Designing a minibinder for a protein arginine phosphatase

The target is the low molecular weight protein arginine phosphatase from Clostridia bacterium.

Target sequence: MKRILIVCTGNTCRSPMAGALAAKLAGEEFGREVEIKTAGIAAFPGAPASPQAVTVMEEKGLDLAEHAAQPVSLELVEWAELILTMTAGHKQVMLGQFPQAGQKLFTLGEYAGNPAPQEIPDPFGGTVEDYRRTAQVLEEALRGVLAVLSKEN

Starting minibinder: SSLDDFIREFLEKFEYYFLNFLRRNGGSDDSDSDDDDDDDDDDEIFEEFLRQFLRFLRFLRNQ

In silico complex, binder last:
């Protein structure tokens, strides 16, 4: 079971949705189990997922109501076999803070091998529709990631 | 740049949570109010967030 850490800025919008979507897609579309943790580079500990993220995930049958934000820590970085970020900026900050993690640290698009990798837009401060759009982008990127992971076995 | 985009994201979220912290713990609240139960937990949470912020500022200085 692959240990995957998914990182965004605050761990209240993109990474909570990404974690839920990845677990669903791995089981349903790829027939595998993954162990997923999420964290934020600038997380307010204990913060709930944004209401819009809860709503959009609920529409997909996924429950974020119990999510509590956590900061990226050395423990999480060491636990992870793969670290996935939403943007190149996240990756750059993560490399600066945890240079030892460089070989397992990728943006979603990089890991998926997309010819023109898309960064995941930040819906923070936006509407439910903005979050739906971001969830759609996440879903596509995560399918690419899981396809690569499936070939490693 | 991707780092400029992240700095904007970081500052936006910092402002949001910091202003919420000030509003709850000092801004518009009556500080002579009776309920202290949550203050120690909030200080700890905010202190951890400040550590994350200071770590990020050091990264910016060293880039």
């Amino acid at each position: 079971m692959k240990r995957i850490l998914i990182v965004c800025t605050g761990n209240t919008c993109r990474s909570p949705m990404a974690g839920a979507l990845a677990a669903k897609l791995a089981g349903e579309e790829f027939g595998r189990e993954v162990e997923i943790k999420t964290a934020g580079i600038a997380a307010f500990p204990g913060a709930p997922a944004s209401p819009q993220a809860v709503t959009v995930m609920e529409e997909k049958g996924l429950d974020l109501a119990e999510h509590a934000a956590q900061p990226v820590s050395l423990e999480l970085v060491e636990w992870a076999e793969l670290i996935l970020t939403m943007t190149a900026g996240h990756k750059q900050v993560m490399l600066g803070q945890f240079p030892q993690a460089g070989q397992k640290l990728f943006t979603l698009g990089e890991y998926a091998g997309n010819p023109a990798p898309q960064e995941i837009p930040d819906p923070f401060g936006g509407t439910v529709e903005d979050y739906r759009r971001t969830a759609q982008v996440l879903e596509e990127a995560l399918r690419g990631v899981l396809a690569v992971l499936s070939k490693e076995n | 740049s991707s780092l400029d985009d992240f700095i904007r994201e970081f500052l936006e979220k910092f402002e949001y949570y910091f202003l919420n912290f000030l509003r709850r713990n000092g801004g518009s609240d009556d500080s002579d109010s009776d309920d202290d139960d949550d203050d120690d937990d909030d200080d700890e949470i905010f202190e951890e967030f400040l550590r994350q912020f200071l770590r990020f500022l050091r990264f910016l200085r060293n880039q």

All structures and binding effects here are a prediction model's presumably reasonable guesses, not measurements.

What do L3F, in the binder's first helix, and Q52E, in its second, do together? The starting design has no reliable placement on the target, so neither old residue has known partners. The pair is inferior by the score. Its placement is equally uncertain, leaving no contacts to explain why, and the start remains the parent.

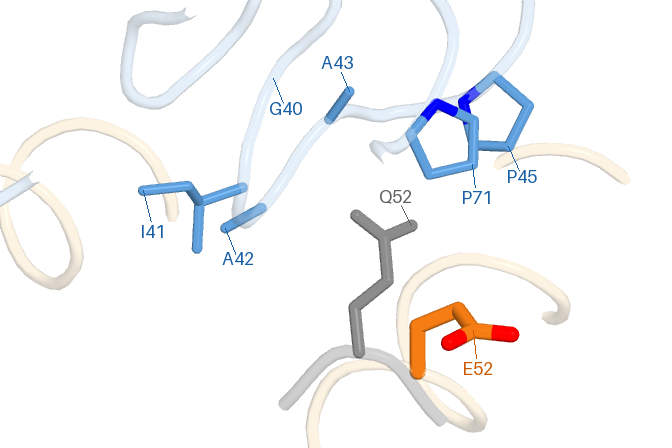
Q52E near target Ala42, Ala43 and Pro45, with the old side chain gray, the new one orange and target residues blue. Only one of the repeated predictions is pictured each time, with dashes for its possible hydrogen bonds; the text counts only contacts that most of the models share.

How about S2P with Y17H, both in the first helix and likewise without known partners? Computed binding goes up, and this design becomes the parent. It settles into a defined position, with Pro2 against target Ala88 and His17 against target Phe44. Proline often suits the start of a helix, and histidine can pair its ring with another, but either mutation could be responsible.

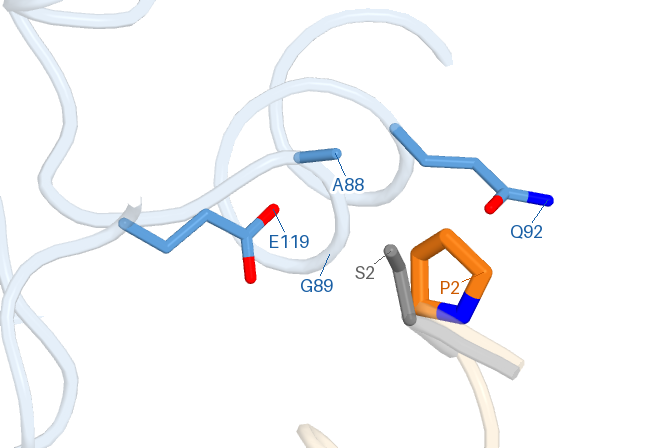
S2P with target Ala88, Gly89, Gln92 and Glu119.

What happens with L3F alone, now that Leu3 grazes target Gly89, Gln92 and Val93? The design comes out behind in the prediction. It no longer docks convincingly, perhaps because the larger ring fits poorly at this edge.

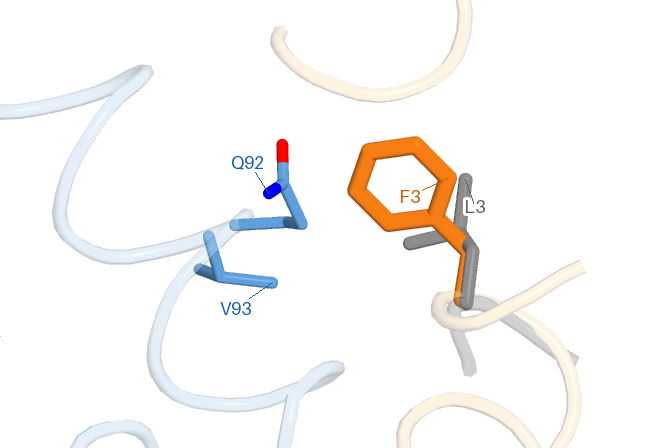
L3F with target Gln92 and Val93.

What of K13N, in the first helix? Lys13 rests on target Thr9, Gly10 and Phe124 and forms a salt bridge with Asp122, but lies near the target's positive Arg14. The modelled interface improves, and Asn13 is kept. It still touches target Thr9 and now hydrogen bonds to the backbone of Ala42, while binder Asp5 moves away from the target's like-charged Glu119. The new bond and reduced repulsion plausibly outweigh the lost salt bridge.

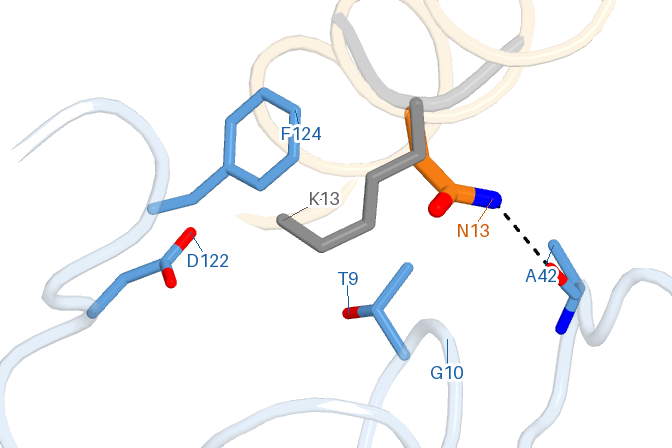
K13N with target Thr9, Gly10, Ala42, Asp122 and Phe124.

And L3R, which puts a charge where leucine brushes target Gly89, Gln92 and Val93? It is computed to be unfavorable. Arg3 only skims target Gln92, binder Phe6 leaves target Thr9, and binder Ile45 leaves target Phe44 and Pro45. Binder Asp5 also returns toward target Glu119. As with phenylalanine, a larger residue here seems to disturb how the binder sits.

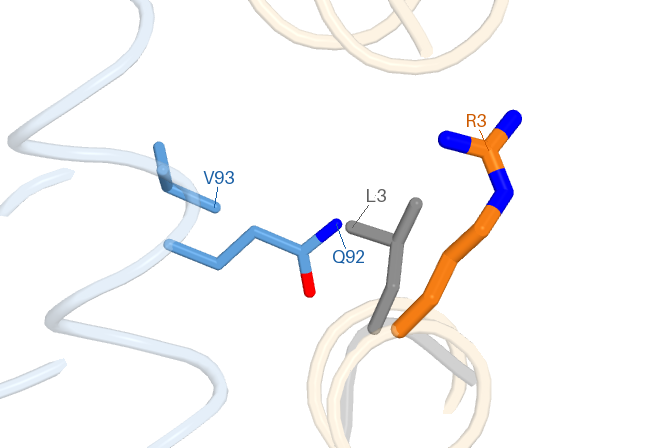
L3R with target Gln92 and Val93.

What follows from E9G with F49L? In the first helix, Glu9 hydrogen bonds to target Thr9 and His90 and forms a salt bridge with Arg14, though it also lies against the negative Asp122. In the second, Phe49 covers target Ala42, Ala43 and Phe44. Computed binding goes down sharply, and no dependable placement remains. Glycine removes the polar network and leucine the aromatic ring, so either loss could matter.

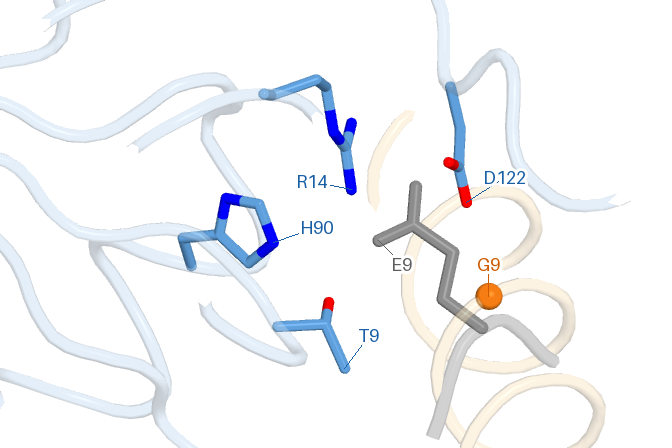
E9G with target Thr9, Arg14, His90 and Asp122.

Suppose E9R reverses the charge facing target Arg14 and Asp122, while I45T changes a second-helix residue lying on target Phe44 and Pro45? The modelled interface deteriorates. Thr45 keeps those neighbors. Arg9 forms a salt bridge with target Asp122 and hydrogen bonds to the backbone of Asp122 and Phe124, but the links to Thr9, Arg14 and His90 are gone. Other contacts shift too, with binder Pro2 leaving target Ala88. The lost glutamate network is the likely cost, though this pair cannot prove it.

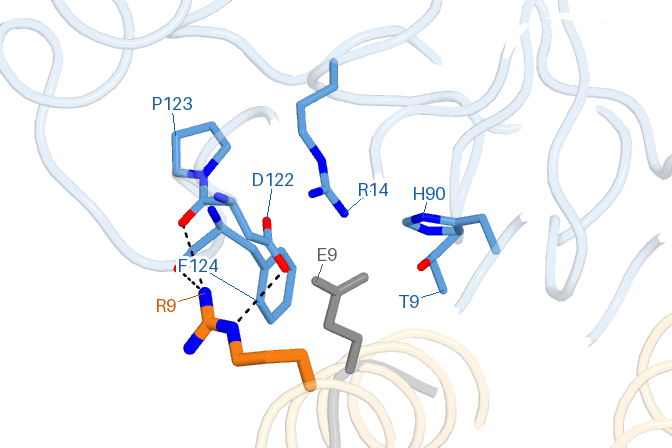
E9R with target Thr9, Arg14, His90, Asp122, Pro123 and Phe124.

What does D38E do, at a second-helix position with no lasting target contact? The prediction is essentially unchanged, and the parent stays. Glu38 finds no steady partner either, so its extra length probably has nothing to act on.

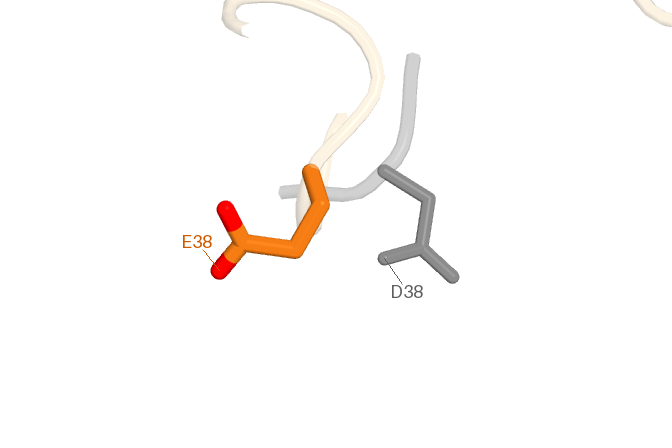
D38E, with no target residue close enough to draw.

How do F56L and F59W fare, toward the end of the second helix? Both phenylalanines touch target Val93, and Phe59 also meets Gly96. This design is superior by the score and becomes the parent. Trp59 covers the same pair, while Leu56 lightly touches target Ile41, Val93 and Gln97. Binder Phe46 gains target Phe44, while binder Glu48 loses target Pro45 and binder Gln52 loses target Ala42 and Ala43. Tryptophan's broad ring may suit the flat surface beside a glycine, but the two mutations share the credit.

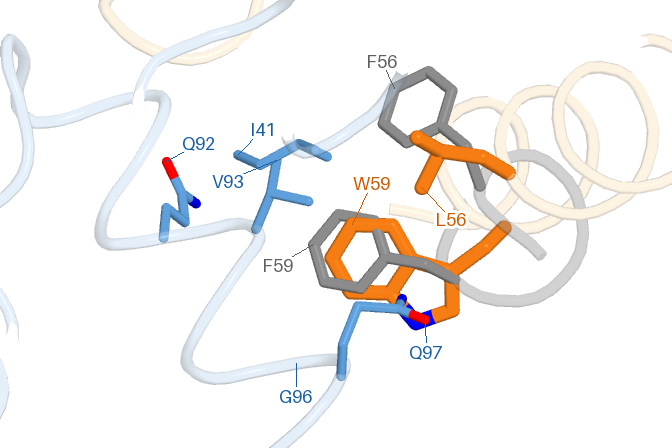
F59W and F56L with target Ile41, Gln92, Val93, Gly96 and Gln97.

What about I45T by itself, where isoleucine lies on target Phe44 and Pro45? It comes out ahead in the prediction and is carried forward. Thr45 touches the same residues, so the contacts do not explain the gain. The result does add to the suspicion that E9R was the burden in their earlier pairing, although the parent has since changed.

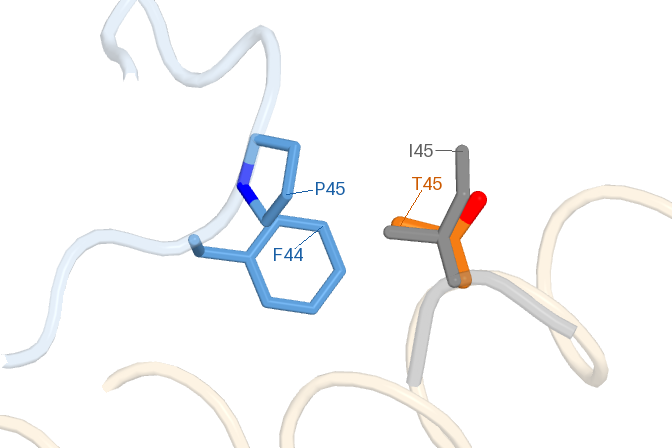
I45T with target Phe44 and Pro45.

Where does E9P lead, replacing the glutamate that engages target Thr9, Arg14 and His90? It is computed to be strongly unfavorable. The binder has no trustworthy position on the target. Proline cannot make glutamate's polar bonds and may also distort the helix.

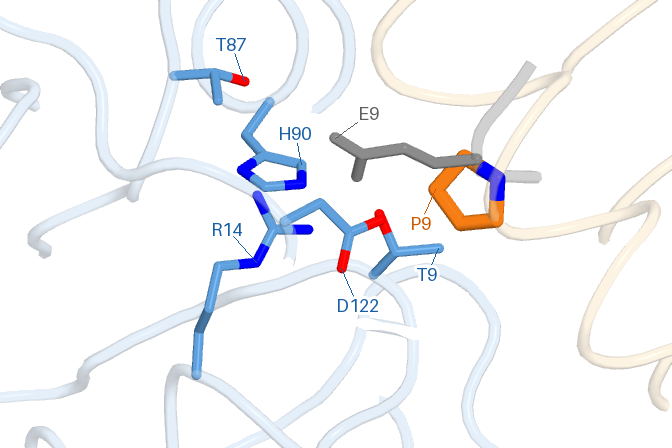
E9P laid onto the parent's pose, with target Thr9, Arg14, Thr87, His90 and Asp122.

What if F49I accompanies L56Y? Phe49 lies on target Ala43 and Phe44, while Leu56 grazes target Ile41, Val93 and Gln97. The design falls far behind in the prediction, with no clear docking. Isoleucine may cover its patch poorly, or tyrosine may crowd its neighbors, and the two effects cannot be separated.

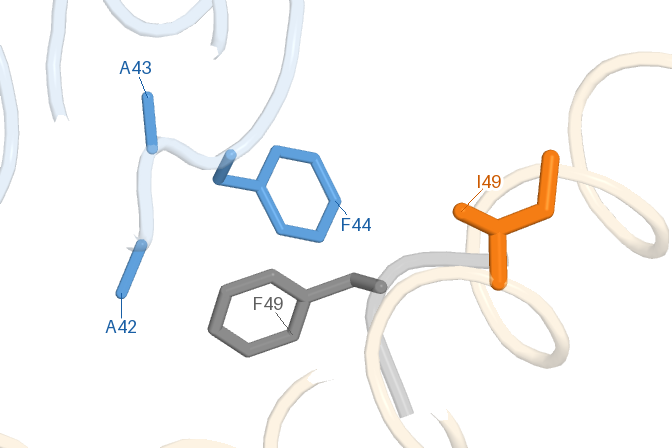
F49I laid onto the parent's pose, with target Ala42, Ala43 and Phe44.

How does P2A with H17M compare, given that Pro2 touches target Ala88 and His17 touches target Phe44? Computed binding goes down. Ala2 still meets Ala88, and Met17 reaches target Ala47 as well as Phe44, but binder Glu9 fits less closely against target Thr9. The rigidity of proline or the ring of histidine may matter more than the added reach.

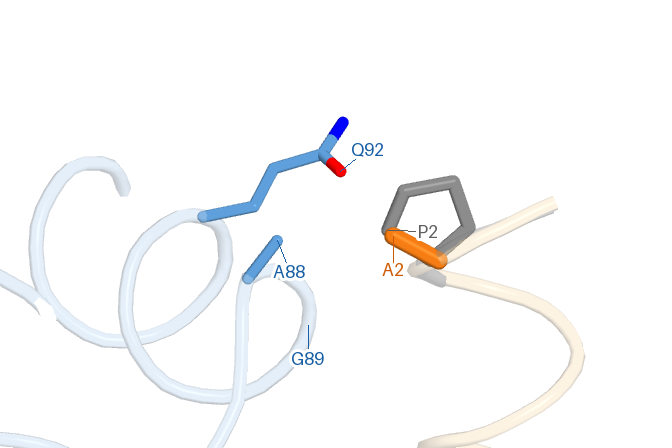
P2A with target Ala88, Gly89 and Gln92.

And E9N with Y16L? Glu9 holds its network with target Thr9, Arg14 and His90, while Tyr16, further along the helix, leans on target Phe124. The modelled interface deteriorates badly, and the binder's position becomes uncertain. Asparagine is shorter and uncharged, so it presumably cannot reproduce that network, though losing the ring at position 16 may contribute.

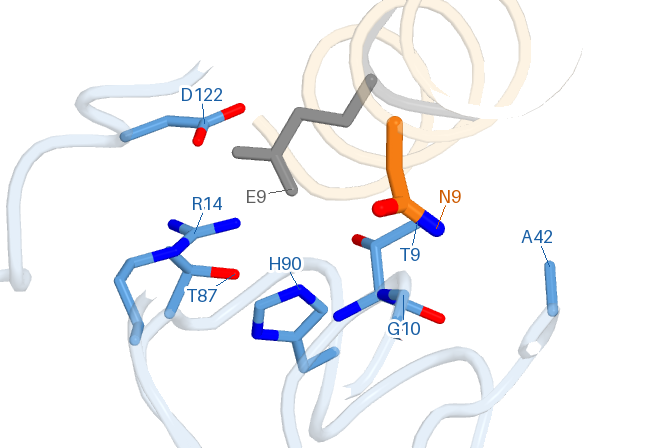
E9N laid onto the parent's pose, with nearby target residues including Thr9, Arg14, His90 and Asp122.

What does Y16F do to the tyrosine's contact with target Phe124? The design is about level by the score, and the parent keeps Tyr16. Phe16 makes the same contact, suggesting that the hydroxyl adds little.

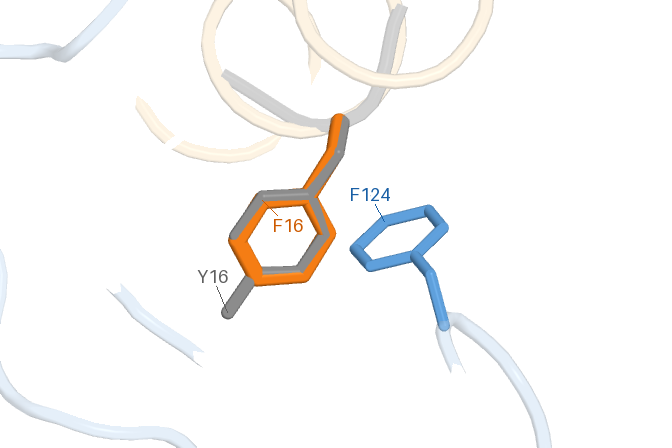
Y16F with target Phe124.

What comes of F49H, where phenylalanine rests on target Ala43 and Phe44? Computed binding goes down steeply. His49 still meets Phe44 and even hydrogen bonds to the target's Ala43 backbone. That bond apparently cannot replace a larger nonpolar ring, a reading consistent with the designs containing leucine or isoleucine here.

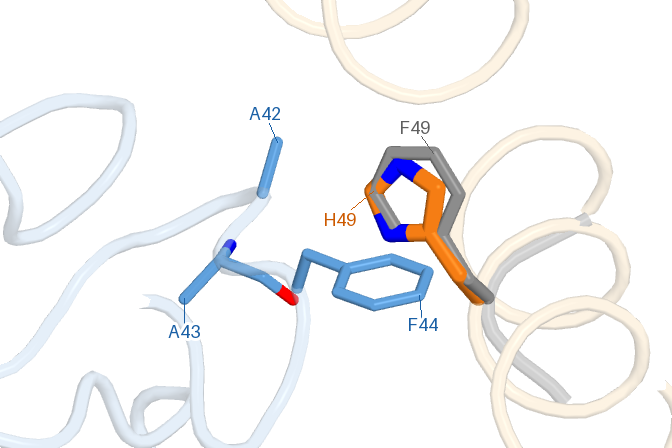
F49H with target Ala42, Ala43 and Phe44.

The best design overall carries S2P, K13N, Y17H, I45T, F56L and F59W. It is far superior to the start by the score, and its interface is predicted with confidence.

Final minibinder: SPLDDFIREFLENFEYHFLNFLRRNGGSDDSDSDDDDDDDDDDETFEEFLRQFLRLLRWLRNQ

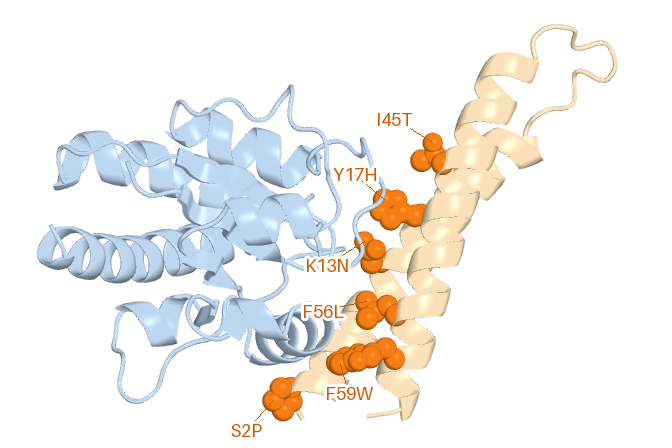
The final complex, with the target pale blue, the binder pale orange and side chains differing from the start as orange spheres.

What, then, does this target want? The predictions favor glutamate at binder position 9, engaging target Thr9, Arg14 and His90; every design replacing it falls behind, though only proline is tested alone. Nearby, they favor neutral Asn13, bonded to the target's Ala42 backbone, over a lysine close to Arg14.

They also favor nonpolar and ring contacts around this polar center. Binder Phe49 covers target Ala43 and Phe44, with His17, Phe46 and the small Thr45 also meeting Phe44. Binder Phe6 lies among target Thr9, Ile41, Gly89, His90 and Val93, although it is never varied. At binder position 16, either tyrosine or phenylalanine serves against target Phe124. Binder Pro2 on target Ala88 and binder Trp59 on target Val93 and Gly96 are favored too, each with a companion mutation, Y17H and F56L respectively.

The predictions argue against enlarging binder Leu3, giving up Glu9's carboxylate, or trading Phe49's nonpolar ring for a smaller side chain, even one that brings a new hydrogen bond.